Designing a minibinder for a Patescibacteria dihydrofolate reductase

A tyrosine on one helix of this dihydrofolate reductase, from the Patescibacteria group, meets two helices of a 64-residue minibinder. Around it lie greasy side chains, lysines and arginines.

Target sequence: MNKPIISIICALSDTRVIGIGDRIPWHIREDLIRFKEKTLHHTIIMGRATFDSLLKYYQKSGRPIPERNHIIATRDKNYSVAIPKTFIVSSIDKALEKAKEIELEEVFISGGASIFKQTIDRAQKLYLTIVHTDLPGDKYFPDYSQFKKIVNKVDGESENHHYTFLDLER

Starting binder: MYDIDDEDFDLYLLALLQRFENAPGMSAEEKAQEIYELVINDEDFPLSEDDAQKVKNFALDFFE

This is the structural model for those sequences.
Amino acid sequence: MNKPIISIICALSDTRVIGIGDRIPWHIREDLIRFKEKTLHHTIIMGRATFDSLLKYYQKSGRPIPERNHIIATRDKNYSVAIPKTFIVSSIDKALEKAKEIELEEVFISGGASIFKQTIDRAQKLYLTIVHTDLPGDKYFPDYSQFKKIVNKVDGESENHHYTFLDLER
Amino acid sequence: MYDIDDEDFDLYLLALLQRFENAPGMSAEEKAQEIYELVINDEDFPLSEDDAQKVKNFALDFFE
């Protein structure tokens, strides 16, 4: 069994909003690139709905799925996919156990709100993008005040948003 | 101009598709039109109008 770093990667507002309804109210080119660069060739834990959309996109586009291990947490016992490096598990605890089997270095938890809440106490690193806005929302990232060590902090600006990349450890 | 076959564009478009996938009260045409409006106006991912129309058509098929 390996001991990968357990990391969370997420964009959130100054008030910890990560969504309103089923929408994310921003998109930031540098955040998408950062997500890609951090996670490529590693393992991502995600929910079924997120993975189904990803699979549908690449099937319809005919483009290959980028090289990552995918651990899909779902309670649907009948869900299965025949995709290399994709693993279906029934809980977050089982997702983390599977990550120890297949990931040498770092596993990334990409949300949503329920998964972040279940995993933040076990995470060792946070890769946050703070989008400097006070938009209202109904999906929130959990309190992360216990992560007091700033490893990296980089301010940036896209067309409509000021943001900060904030890498945190306990 | 961004190439719509670029991996970075795949991430961008997939993120947009996921934002609208569960939007209540919107038809597939309405979702595809919203994505068109976002991409045609996005200075961070500039596309030609022809490529933006291809994106709209892809989104329509994705949501149907």

That tyrosine is target Y57. Each step mutates the binder and compares it with the baseline, the best design so far. All structures and binding effects are computed, not measured.

Step 1. Binder loop residue F45 rests against target R29. F45Q: keep or toss, binding-wise?

Prediction: Either; binding is about the same, so the baseline stays. The glutamine hardly reaches R29, but binder D42 forms a salt bridge with that arginine, perhaps compensating.

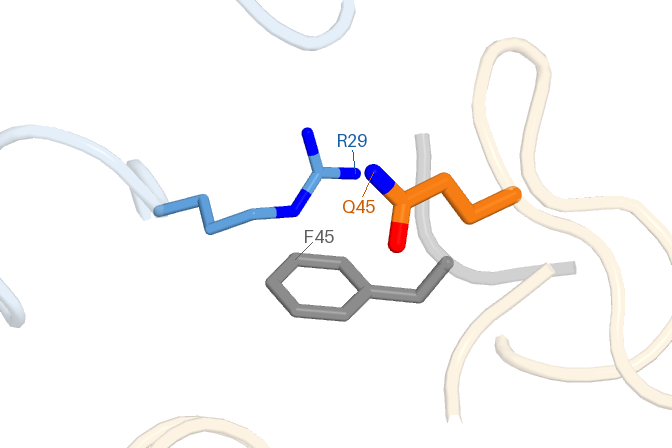
F45Q near target R29, with the old binder overlaid on the new pose (old side chain gray, new orange, target blue). Throughout, dashed lines are the polar contacts of just the one model drawn; the text goes by what most predictions agree on, which may be fewer bonds.

Step 2. F62, on the binder's third helix, touches target S53, K56 and Y57. Would an F62W variant beat the baseline?

Prediction: Most likely, yes, and it becomes the baseline. Tryptophan lies against target K56, Y57 and K60, its broader ring probably covering more of the tyrosine and the lysines' hydrocarbon stems. Binder D5 also gains a salt bridge to target R63.

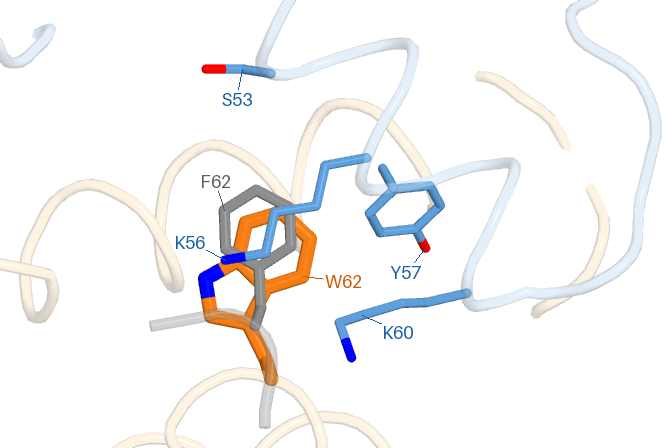
F62W with target S53, K56, Y57 and K60.

Step 3. R19, on the binder's first helix, sits near the similarly charged target R23. Is R19Q a tighter or looser binder?

Prediction: Looser. The glutamine meets target P25 and W26 and hydrogen-bonds to H27, while binder L11 leaves target F35. That shift may outweigh any relief from repulsion.

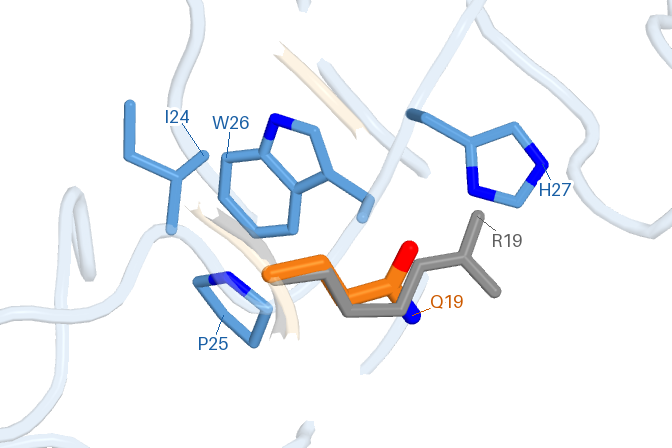
R19Q near target I24, P25, W26 and H27, with the old binder overlaid on the new pose.

Step 4. In the first helix, D10 hydrogen-bonds to target Y57 and Y58 and pairs with R63, while L11 touches target L32 and F35. Binder loop residue D42 lies near target E159. Would ordering D10L with L11Y and D42E give a better binder?

Prediction: No, a far worse one, with no reliable pose. Leucine cannot make aspartate's polar bonds, and tyrosine may crowd L11's spot, but the effects cannot be separated.

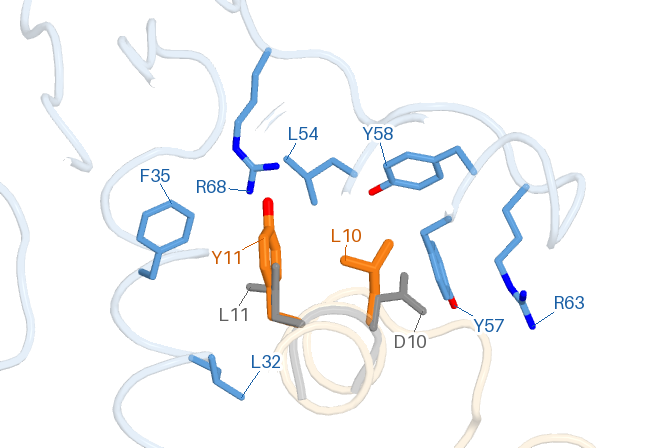
D10L and L11Y with target L32, F35, Y57, Y58 and R63.

Step 5. F58, on the binder's third helix, leans on target Y57, K60 and S61. F58Q: keep or toss?

Prediction: Toss; binding worsens sharply. Glutamine holds no lasting contact with the target, suggesting that this patch needs a broad nonpolar face.

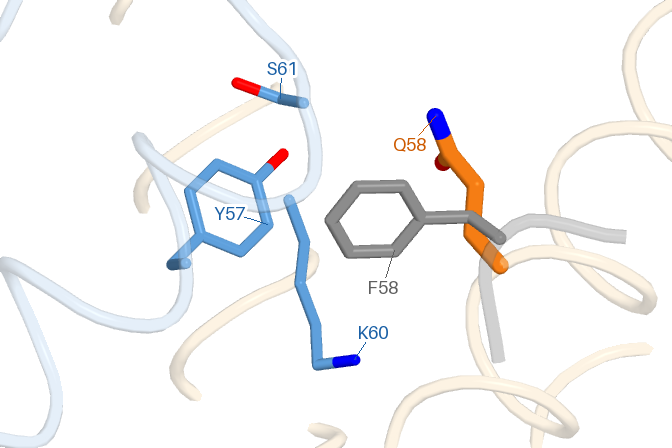
F58Q with target Y57, K60 and S61.

Step 6. Binder loop residue D5 grips target R63 through its backbone and its charge. First-helix Q18 hydrogen-bonds to target S53, and D42 neighbors target E159. Would combining D5G, Q18I and D42N beat the baseline?

Prediction: Probably not; it falls far short. Glycine scarcely meets R63, isoleucine touches S53 without a hydrogen bond, and asparagine only grazes E159. The lost polar bonds are plausible causes.

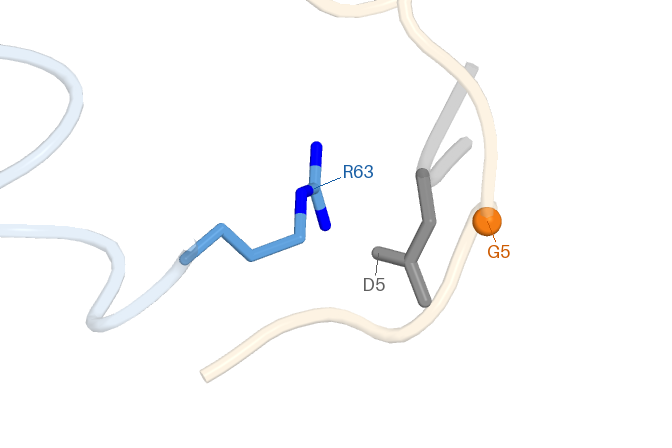
D5G with target R63.

Step 7. L17, on the binder's first helix, sits against target Y57. Is L17E tighter or looser?

Prediction: Much looser, and the model finds no convincing pose. Burying a charge against the tyrosine ring is probably costly.

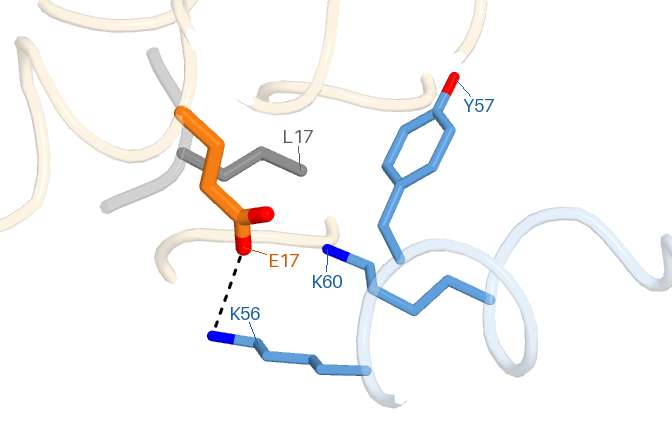
L17E with target K56, Y57 and K60.

Step 8. E7, early in the first helix, touches target K36 and P66 and forms a salt bridge with R68. Would ordering E7D give a better binder?

Prediction: No, a worse one. Aspartate pairs with target R63 instead. The charge is unchanged, so the shorter reach likely matters.

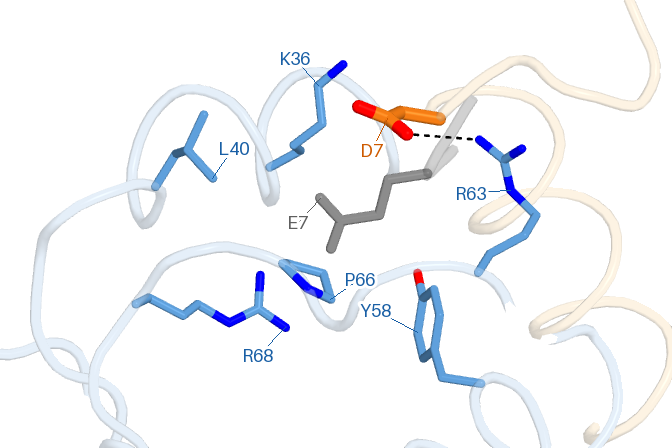
E7D with target K36, R63, P66 and R68.

Step 9. Back to binder F58, beside target Y57, K60 and S61. F58M: keep or toss?

Prediction: Toss; binding drops steeply. Methionine still touches Y57 and K60 but misses S61. Together with F58Q, this suggests that the ring's shape matters as well as its greasiness.

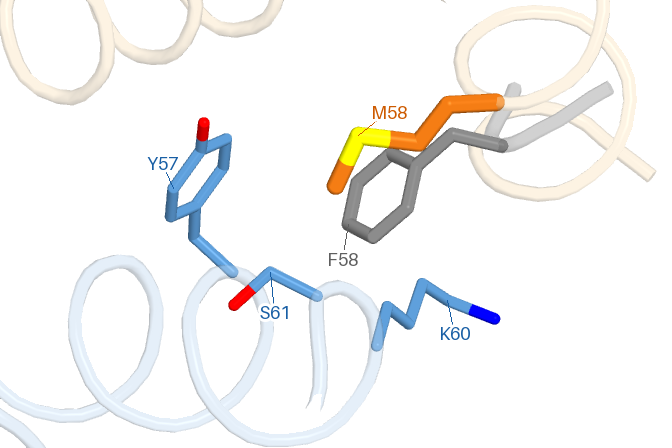
F58M with target Y57, K60 and S61.

Step 10. First-helix L14 nestles against target S53, L54 and Y57, and R19 faces target R23. L38, on the binder's second helix, has no stable target contact. Would L14I with R19Q and L38A beat the baseline?

Prediction: Probably not; it falls short. Isoleucine trades target S53 and L54 for Y58, glutamine skims R23, and alanine stays off the interface. Isoleucine's branching may fit poorly, though R19Q alone already lowers predicted binding.

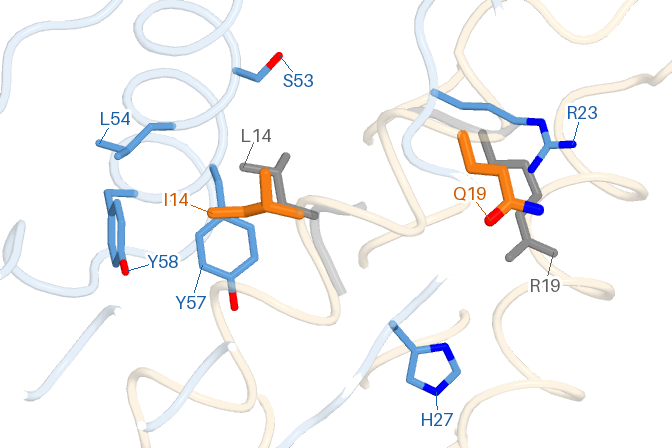
L14I and R19Q with target R23, S53, L54, Y57 and Y58.

Step 11. Binder D5 holds target R63, first-helix D8 touches target L32 and I33 and pairs with K36, and W62 covers target K56, Y57 and K60. Is a variant with D5N, D8E and W62F tighter or looser?

Prediction: Looser. Glutamate bridges target R29 and K36, but asparagine nearly loses R63. Phenylalanine keeps tryptophan's neighbors with a smaller ring, and undoing step 2 probably contributes.

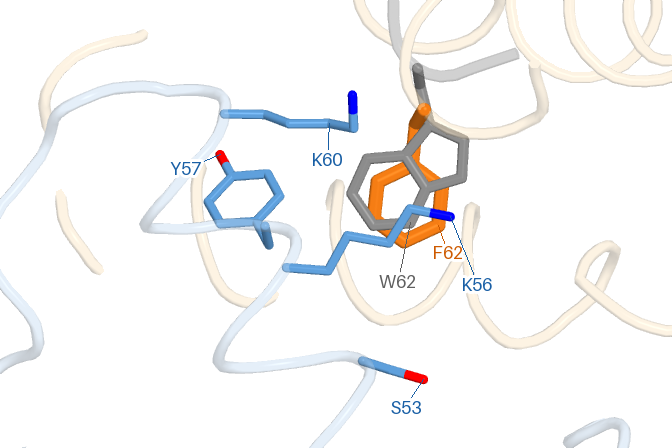
W62F with target S53, K56, Y57 and K60.

Step 12. Binder E7 pairs with target R68, first-helix Y12 touches target H27, and W62 lies over target K56, Y57 and K60. Would ordering E7V with Y12F and W62Y give a better binder?

Prediction: No, a much worse one. Phenylalanine keeps H27, and the new tyrosine hydrogen-bonds to the backbone of target S53. Valine gives up the salt bridge, a likely but unisolated cost.

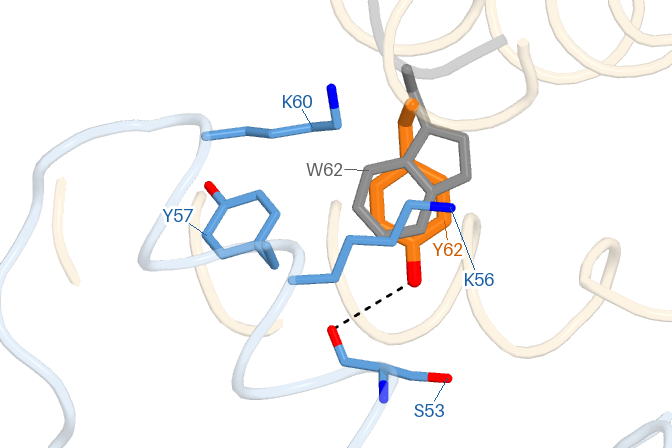
W62Y with target S53, K56, Y57 and K60.

Step 13. Binder D5 engages target R63, D42 sits near target E159, and W62 rests on the target helix around Y57. D5P with D42S and W62Y: keep or toss?

Prediction: Toss; binding worsens. Serine hydrogen-bonds to E159 and tyrosine to the backbone of target S53. However, proline loses R63 and binder E7 loses target R68, which may outweigh those gains.

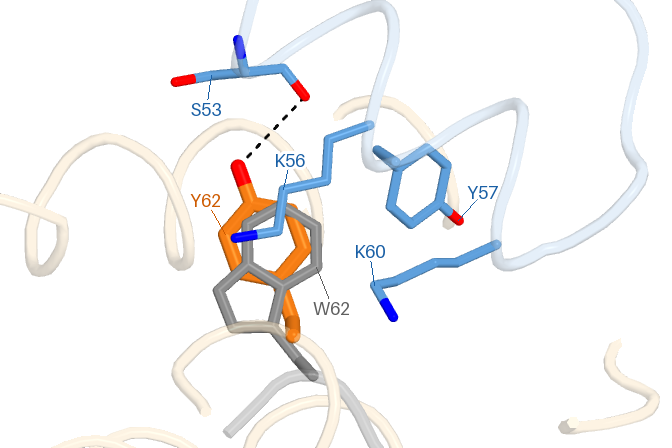
W62Y with target S53, K56, Y57 and K60.

Step 14. Binder D5 pairs with target R63, Q18 bonds to target S53, and W62 touches target K56, Y57 and K60. Would combining D5E, Q18M and W62F beat the baseline?

Prediction: Probably not; it trails badly. Glutamate keeps only the backbone hydrogen bond to R63, methionine merely touches S53, and phenylalanine misses K60. These losses may add up.

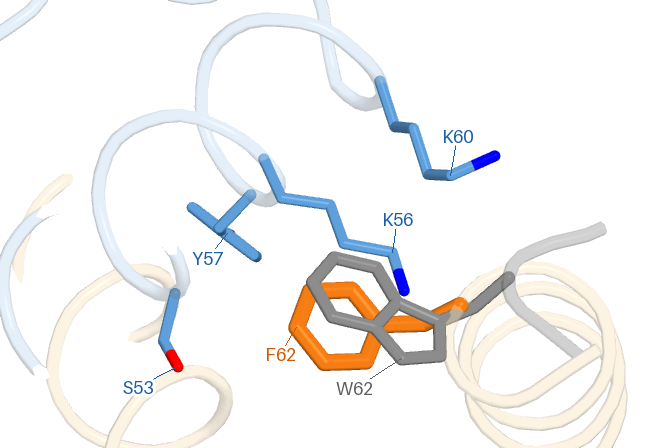
W62F with target S53, K56, Y57 and K60.

Step 15. Binder D8 meets target L32, I33 and K36, while R19 and D42 face like charges on target R23 and E159. Is a variant with D8E, R19Q and D42E tighter or looser?

Prediction: Tighter, and all three mutations enter the baseline. The longer E8 keeps its neighbors and adds a salt bridge to target R29. Q19 rests on R23, while E42 brushes target H27 and no longer crowds E159. Better charge matching is a plausible reason. Each mutation has also appeared in a variant predicted to be weaker, so none earns individual credit.

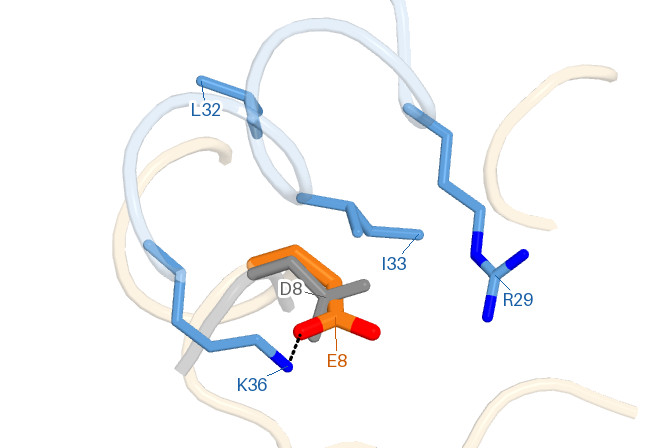
D8E with target R29, L32, I33 and K36.

Step 16. Binder Q18 now leans on target S53, loop residue D44 hydrogen-bonds to the backbone of target R29, and W62 touches target S53, K56 and Y57. Would ordering Q18T with D44E and W62T give a better binder?

Prediction: No, a far worse one. T18 hardly reaches S53, E44 moves its hydrogen bond to the backbone of target E159, and T62 touches only target K60. Losing the large ring is a likely contributor.

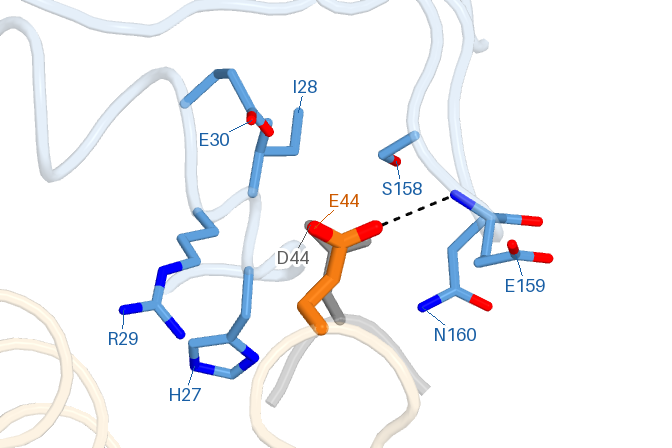
D44E with target H27, R29, E159 and N160.

The best design comes from step 15 and carries D8E, R19Q, D42E and F62W. Its modelled interface is confident, and its predicted binding is far better than the starting binder's.

Final binder: MYDIDDEEFDLYLLALLQQFENAPGMSAEEKAQEIYELVINEEDFPLSEDDAQKVKNFALDWFE

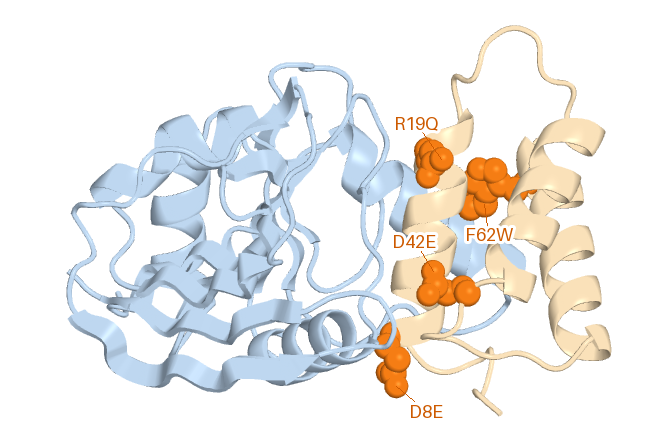
The final complex, with the target pale blue, the binder pale orange and side chains that differ from the start as orange spheres.

The predictions favor a nonpolar wrap around target Y57: leucine at binder position 17, phenylalanine at 58 and tryptophan at 62. Leucines at 11 and 14 also sit in the interface, though they are only changed alongside other mutations.

Around this core, the predictions favor acids of suitable length facing the target's positive charges. Binder E7 reaches target R68 and, on less direct evidence, D5 and D10 suit R63 while E8 spans R29 and K36. Q19 and E42 are supported only together with E8, and position 45 tolerates glutamine. Avoid a charge at 17, a flexible replacement for the ring at 58, a smaller residue at 62 or a shorter acid at 7.